Student: The target is an acylneuraminate cytidylyltransferase family protein from Bacteroidota: MKILAVIPARGGSKGIPRKNIKMLGSKPLIAYSIDVALESQLFDDIIVSTEDDEIAAVASEYGAKVPFLRRKELANDTAPTIDVLVDLLQNEMIARESYDAICLLQCTTPFRDLKEVSKAVEQFKNSNADSLVSVRKVPDHFNPHWTFERNIQGNLKIATGDKHLITRRQELPEAFYRDGSVYLTKVSVILEQKSLFGQSIAYVENKFELEVNLDTMKDWKVAENMLVQ

The starting nanobody, numbered sequentially along its chain, is: QVQLQESGGGLVQAGGSLRLSCAASGSILRINKMGWYRQAPGKQRELVAAIWSDGYTNYANSVKGRFTISRDNAANTVYLQMNSLKPEDTAVYYCNVIAFIAPRSVENYWGQGTQVTVSS

A model of the two together, with the target as the first chain:
């Protein structure tokens, strides 16, 4: 199976200016995703998708390729990730390589364990699923069967749409959330279904103790404190 | 434990040529990428050219057609042939290497830099 690692990194971040090349400890944020992709030795190539010349230069400095820049209309606040991936895969330089799958490695989840990434790729190869996503368990208190949504009338309804709450903890179905660490998707699913997930979604439960998603300067300070430890 | 030895800089008249070289030595398992960056006074360091172990190359737009990067894999050495030099090419040129020093350990190394001065 021929897998392309893709690291999206646009230049226009609002919560943390120039987030993707801002120094986190001894290296820029983007380098964390590049380093794990290189060190895992699981990918046939590693590409950064950016419209920004400075980000492209930093990506190259850390060993990722930027064979072409992303179109600027796909680098705004509203461009969906799926559109970025479709455009990348339709580029002749990428299409001729005949990749079977993409591994999406977002810059905003910099702390990955090599063993967990390896498990994700191995599970994806062994599954017949359209995609694989890294997940973590939803704590019981936040299980969808124990949460509510506000309805049109301004009152609460059970979030799952069930008529009755599940009353016993041992009866709660396990629930999971995406942690942003790893997405694996067949190229055919991306191009034919315009979907990162498709119809069948395999998973790996990420056991790595360091979890951060960098959206705000508060998150950034949490990440810096994790490096000290 | 990796050392980079740069050479080939100097003073040259506009329109002239220089060839930079950088040899990597030490405990290297394999080299992923070698490249050249430059920094002019008061400016940020910028990519000039880079070459990967599979032969893929990347050039800054300002040097395309004038500069050529190449590597000697046996000597762990990268070269930058700089032709048709312009005064705006004046900078300190830094060698950069991404190398595996162990099977799952990659490191980023920088040379000390070599001065290139292009007179008008």
């Amino acid at each position: 199976m021929k897998i392309l690692a893709v690291i999206p990194a646009r230049g226009g971040s609002k919560g943390i200016p120039r987030k993707n090349i801002k120094m986190l400890g001894s290296k820029p944020l983007i380098a964390y995703s590049i380093d794990v992709a290189l060190e895992s030795q699981l990918f046939d190539d590693i590409i950064v998708s950016t419209e920004d010349d400075e980000i492209a230069a930093v990506a190259s400095e850390y060993g990722a390729k930027v064979p072409f820049l992303r179109r600027k209309e796909l680098a705004n606040d509203t461009a969906p990730t799926i559109d970025v991936l479709v455009d990348l895969l339709q580029n002749e330089m990428i299409a001729r390589e005949s990749y079977d799958a993409i591994c999406l490695l977002q810059c905003t989840t910099p702390f990955r364990d090599l063993k967990e990434v390896s498990k994700a790729v191995e599970q994806f190869k062994n599954s017949n699923a359209d995609s694989l996503v890294s997940v973590r368990k939803v704590p019981d208190h936040f299980n969808p069967h124990w949460t509510f949504e506000r309805n049109i009338q301004g009152n609460l309804k059970i979030a799952t749409g069930d008529k009755h709450l599940i009353t016993r903890r041992q009866e709660l179905p396990e629930a999971f959330y995406r942690d942003g660490s790893v997405y694996l998707t067949k190229v055919s699913v991306i191009l034919e279904q315009k979907s990162l997930f498709g119809q069948s979604i395999a998973y790996v439960e990420n056991k790595f103790e360091l979890e951060v998603n960098l959206d705000t300067m508060k998150d950034w300070k949490v990440a810096e404190n994790m490096l000290v430890q | 434990q990796v050392q980079l030895q740069e050479s080939g800089g100097g003073l040259v008249q506009a329109g002239g040529s220089l060839r930079l070289s950088c040899a990597a030595s030490g405990s290297i398992l394999r080299i992923n990428k070698m490249g050249w960056y430059r920094q002019a006074p008061g400016k940020q360091r910028e990519l000039v050219a880079a070459i990967w172990s599979d032969g893929y190359t990347n050039y800054a737009n300002s040097v395309k057609g004038r500069f050529t990067i190449s590597r000697d894999n046996a000597a762990n050495t990268v070269y930058l042939q700089m032709n048709s030099l312009k005064p705006e090419d004046t900078a300190v040129y830094y060698c950069n290497v991404i190398a595996f020093i162990a099977p799952r350990s990659v490191e980023n190394y920088w040379g000390q830099g070599t001065q290139v001065t292009v007179s008008s």

All structures and outcomes here are predictions, with no experiments behind them. What does the first trial, N96Y in the binder's CDR3, do?

Tutor: It is predicted to bind far worse. N96 only grazes target E61, and with tyrosine the binder has no reliable placement. The ring may be too bulky here.

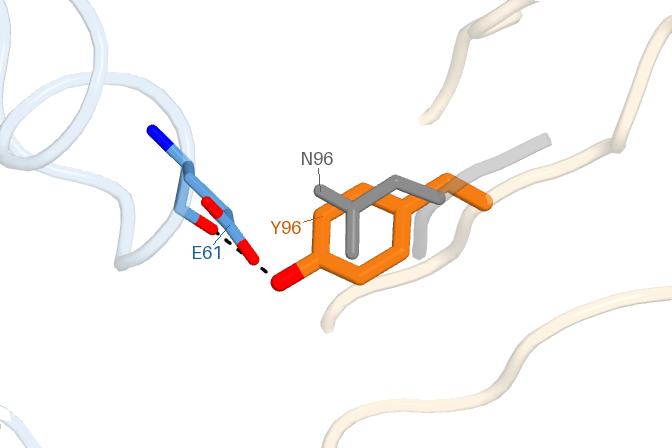
N96Y beside target E61, with the old side chain gray, the new one orange and target residues blue. Here and below, any dashes link polar atoms that lie close in one sampled model; the description keeps to bonds found in a majority of the models.

Student: What about R30G in CDR1?

Tutor: The score is about unchanged. Glycine gives up the hydrogen bond to target Q41, which therefore seems dispensable. R30 stays.

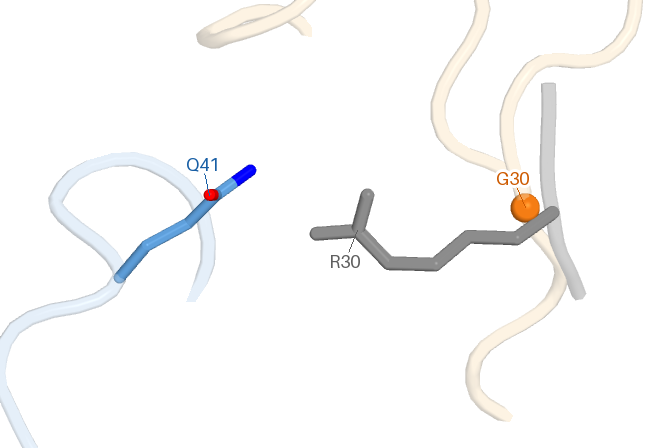
R30G beside target Q41.

Student: And P103L in CDR3?

Tutor: It comes out level and is not kept. Both residues hydrogen-bond to target Q41 through their own backbone, so the side chain probably matters little.

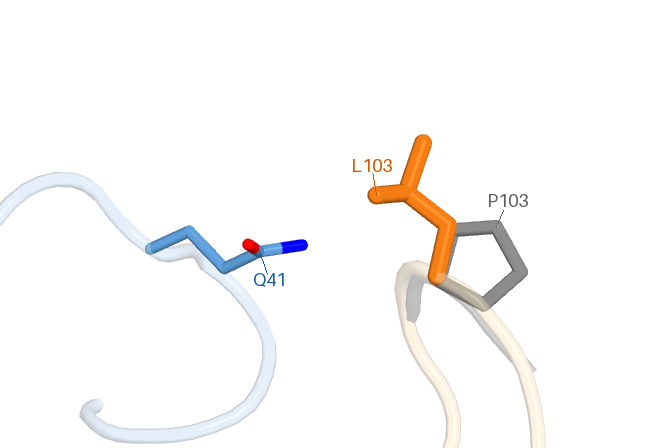
P103L beside target Q41.

Student: How does V106Y, further along that loop, fare?

Tutor: It is far inferior by the score. Valine rests against target L38 and E39, with its backbone bonded to E39. Tyrosine touches both and adds a hydrogen bond to target D35, but the backbone bond disappears, as does binder W52's contact with target A64. The larger ring may displace the binder.

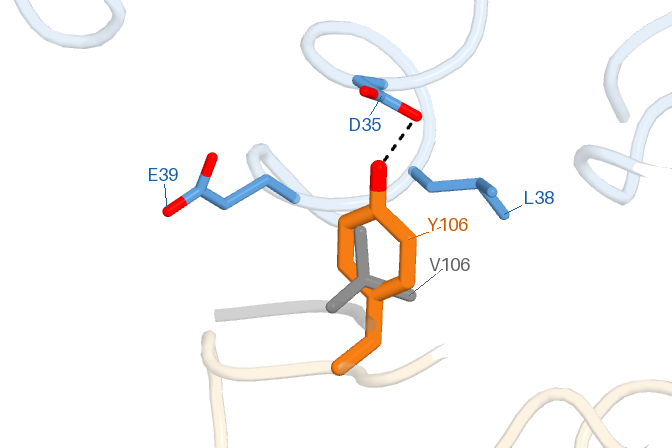
V106Y with target D35, L38 and E39.

Student: What happens with W52N/V106D/N108R, spanning CDR2 and CDR3?

Tutor: Predicted binding is far worse, and no credible complex forms. The mutations remove a tryptophan covering target S60, G63, A64 and K65, and put an acid where valine meets target E39. Either could hurt, but neither can be separated from N108R.

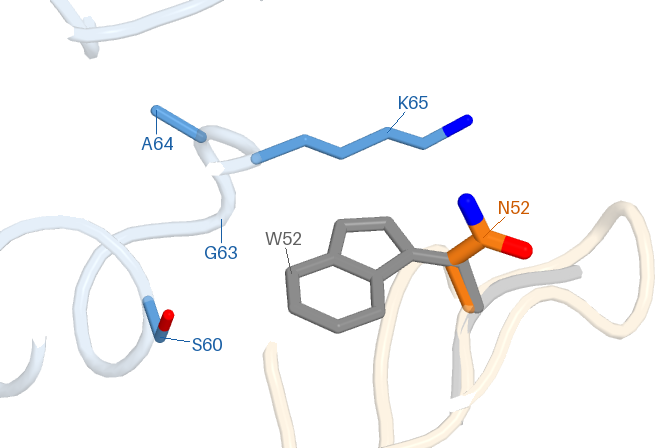
W52N laid onto the earlier pose, with target S60, G63, A64 and K65.

Student: And R104L in CDR3?

Tutor: That is inferior by the score. Leucine loses arginine's hydrogen bond to the target S40 backbone, and binder V106 loses its bond to target E39. A new salt bridge from framework R45 to target E61 apparently does not compensate.

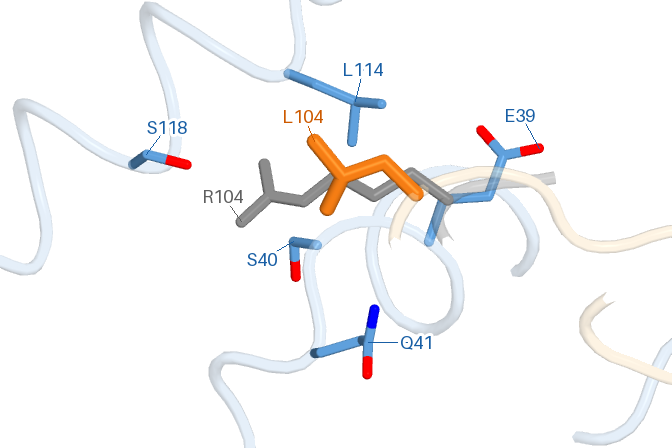
R104L with target E39, S40, Q41, L114 and S118.

Student: What does N96R do?

Tutor: It is predicted to bind far worse. Arginine hydrogen-bonds to the target E61 backbone, but binder K33 and Y37 lose their bonds there, and binder W52 leaves target S60. As with tyrosine, a large residue seems to crowd this spot.

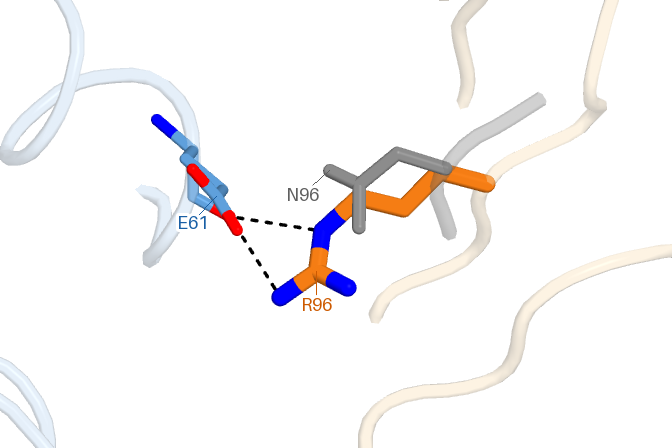
N96R beside target E61.

Student: How about W52D/D54N/P103N?

Tutor: By the score it is far inferior, with no dependable binding position. It removes both the W52 ring and the D54 charge that pairs with target K65. Either loss in CDR2 could matter, though this trial isolates no mutation.

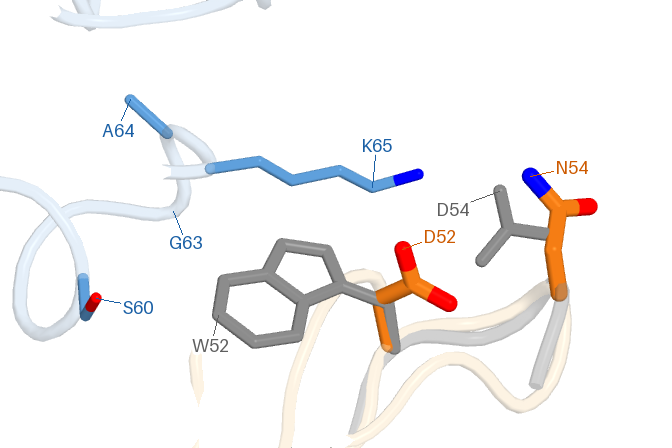
W52D/D54N laid onto the earlier pose, with target S60, G63, A64 and K65.

Student: And W52S/N96K/F100Y?

Tutor: This is predicted to bind far worse and cannot be placed reliably. Shrinking residue 52 and lengthening residue 96 both echo earlier setbacks, leaving the effect of F100Y unknown.

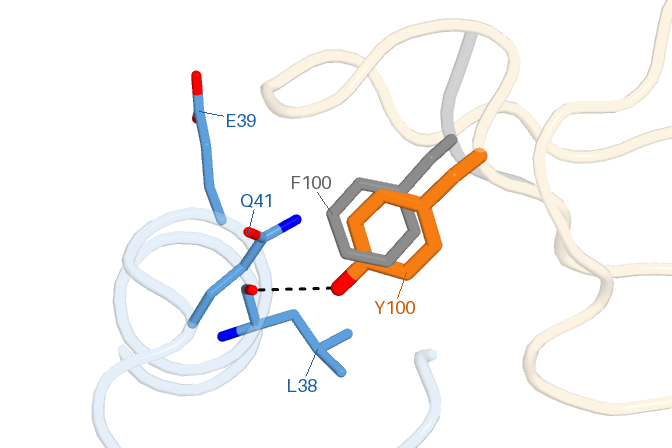
F100Y with target L38, E39 and Q41.

Student: What comes of W52S/I98Y/P103L?

Tutor: It is far inferior by the score, again without a convincing complex. P103L alone is neutral, so suspicion falls on losing the tryptophan or enlarging I98, which sits against target Y62. The starting sequence remains the working design.

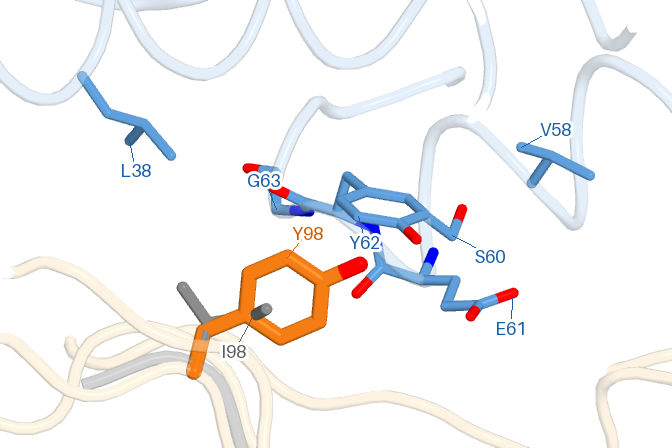
I98Y laid onto the earlier pose, with target L38, E61, Y62 and their neighbours.

Student: What about N32I in CDR1?

Tutor: It is predicted to bind better and becomes the working design. Asparagine only brushes target L38 and G63, whereas isoleucine packs against L38, plausibly a better hydrophobic match. Elsewhere, binder R45 bridges to target E61, binder R104 meets target L114, and binder N108 bonds to the E61 backbone. Binder K33 loses its bond to that backbone, and binder F100 leaves L38.

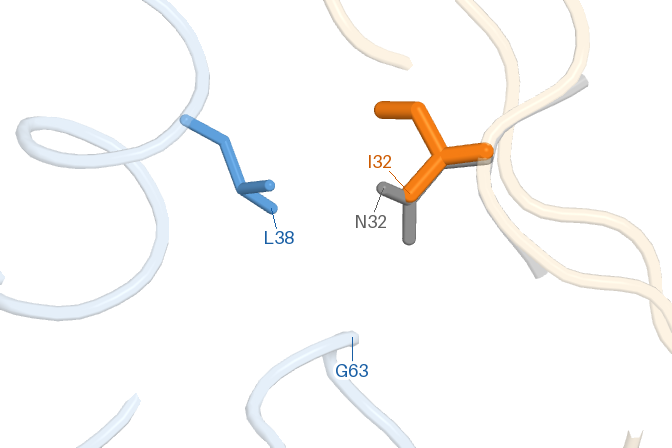
N32I with target L38 and G63.

Student: From there, what does I32Y/F100Y/S105R do?

Tutor: It is superior by the score, and all three mutations carry forward. Both tyrosines lie against target L38. Y32 also hydrogen-bonds to the target G63 backbone and Y100 to the L38 backbone, while binder R104 gains a bond to target S118. Residue 105 still only skims target E39. Rings that both pack and bond are a plausible explanation, but no single mutation can take the credit.

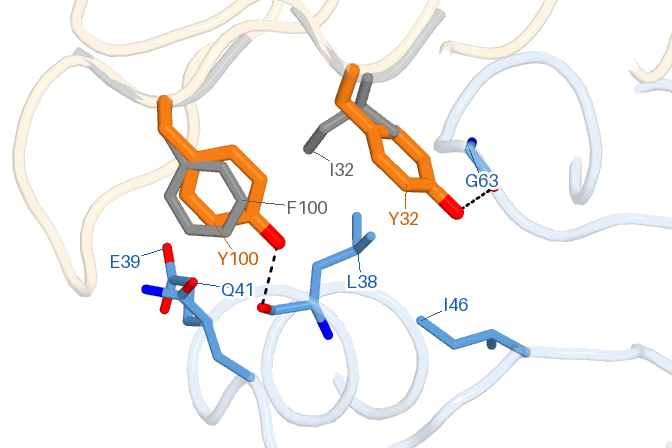
I32Y/F100Y with target L38, E39, Q41, I46 and G63.

Student: And N108R by itself, in CDR3?

Tutor: Predicted binding is better, so it joins the working design. Asparagine's bond to the target E61 backbone gives way to a salt bridge with target D35, plus packing against target Y62 and a bond to its backbone. Arginine's reach and charge seem to suit this acidic patch, which suggests that the earlier triple containing it suffers from its other mutations or its different background.

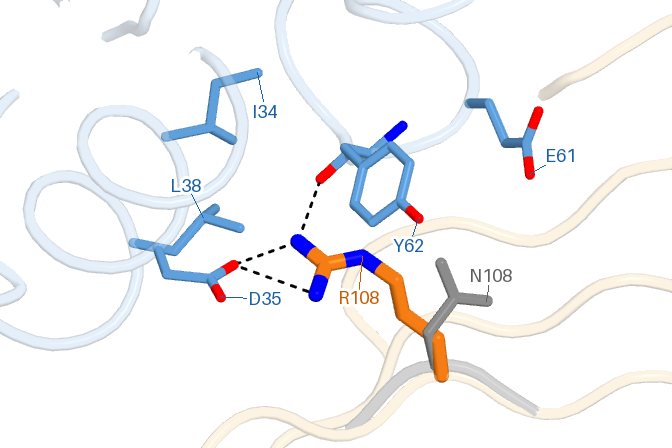
N108R with target I34, D35, L38, E61 and Y62.

Student: How does N58D/P103S/R104L compare?

Tutor: It scores about the same and is not adopted. Residue 58 in CDR2 hardly reaches target S60 either way. S103 loses the backbone bond to target Q41, while L104 trades target L114 and S118 for packing against Q41. R104L alone hurts the starting design, so its cost seems to depend on the surrounding residues.

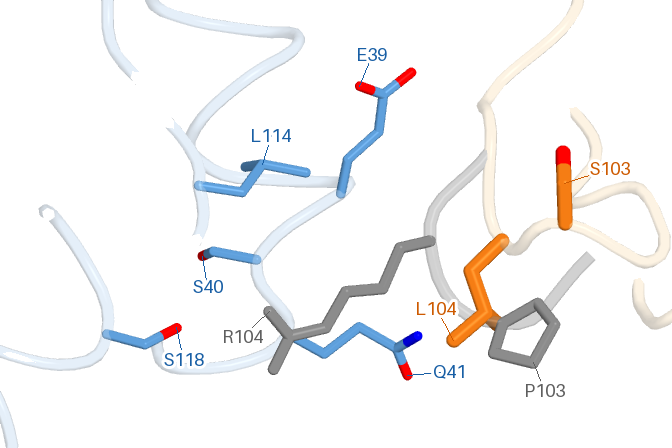
P103S/R104L with target E39, S40, Q41, L114 and S118.

Student: What about R108D?

Tutor: It is predicted to bind worse, so R108 stays. Aspartate loses the contacts with target D35 and Y62, although binder K33 regains its bond to target E61. A short, negative side chain is presumably a poor partner for this acidic surface.

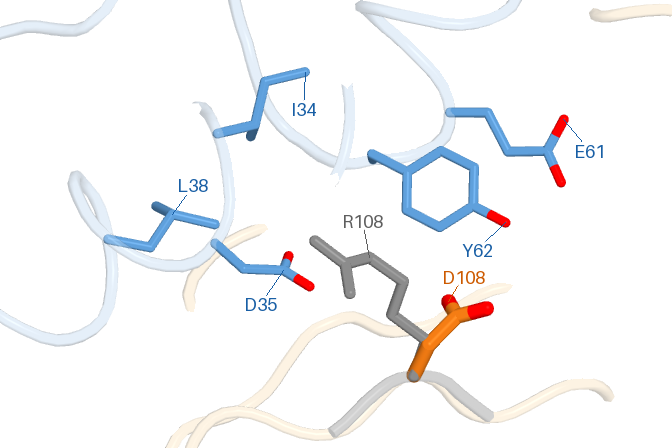
R108D with target I34, D35, L38, E61 and Y62.

Student: And R104Y/R105K/V106A?

Tutor: Predicted binding is essentially unchanged, and the working design stands. Y104 leans on target S40 instead of L114 and S118, and K105 remains peripheral. A106 loses valine's packing but retains the backbone bond to target E39, hinting that this bond matters more than the packing.

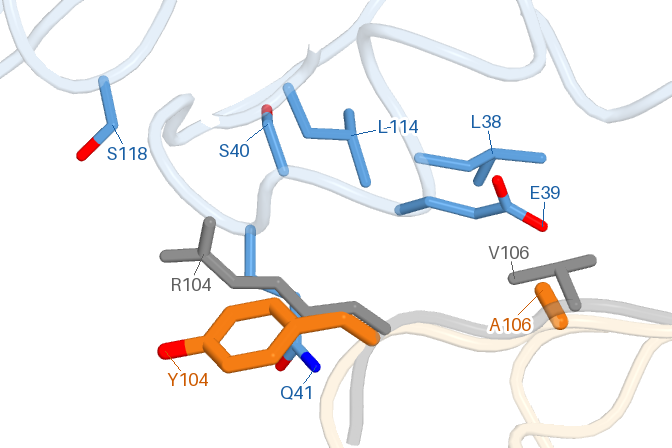
R104Y/V106A with target L38, E39, S40, Q41, L114 and S118.

Student: What does R104G do?

Tutor: It roughly ties with the working design and is not kept. The packing against target L114 and the bond to target S118 go, along with binder P103's bond to target Q41. These contacts apparently add little in this background.

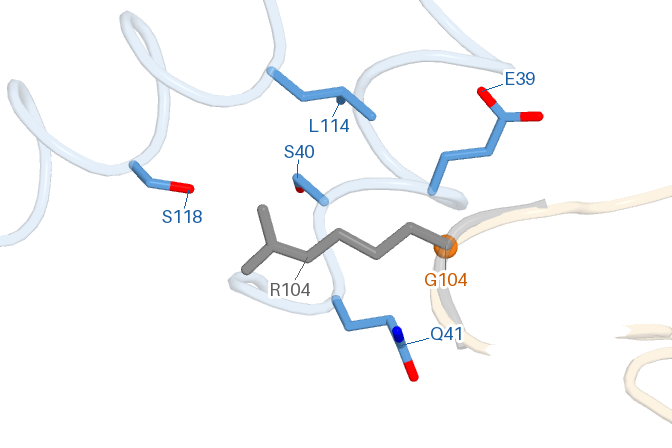
R104G with target E39, S40, Q41, L114 and S118.

Student: Which design is best overall?

Tutor: The one carrying N32Y/F100Y/S105R/N108R. It is predicted to bind far better than the start, with a confidently modelled interface: QVQLQESGGGLVQAGGSLRLSCAASGSILRIYKMGWYRQAPGKQRELVAAIWSDGYTNYANSVKGRFTISRDNAANTVYLQMNSLKPEDTAVYYCNVIAYIAPRRVERYWGQGTQVTVSS

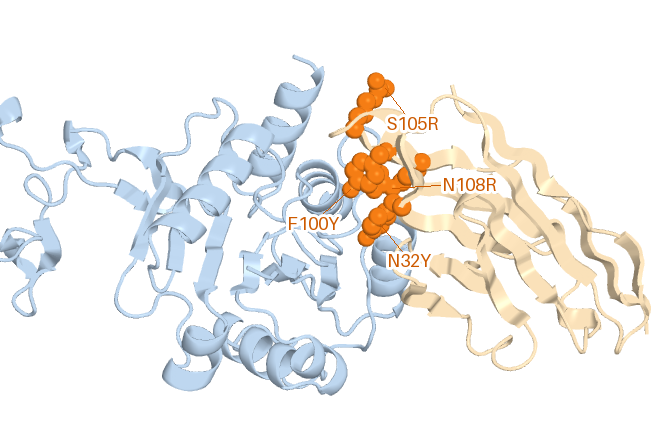
The final complex, with the target pale blue, the binder pale orange and side chains that differ from the start as orange spheres.

Student: So what does this target want from a binder?

Tutor: The predictions favor covering target L38 and hydrogen-bonding to the exposed backbone nearby. At binder position 32, isoleucine supplies packing, and tyrosines at 32 and 100, introduced together, supply both packing and bonds. Position 108 favors arginine, which reaches target D35 and Y62.

They also favor keeping binder W52 against target G63 and K65, although it is only ever replaced alongside other mutations. Position 106 seems to need a small side chain that lets its backbone reach target E39. Framework Y37, R45 and W110 surround target E61, but no trial tests them. Binder positions 30 and 103 look tolerant, as do 104 and 105 in the improved design.

The changes to avoid, by these predictions, are bulky residues at binder positions 96 and 106, an acid at 108, and probably small polar replacements for W52.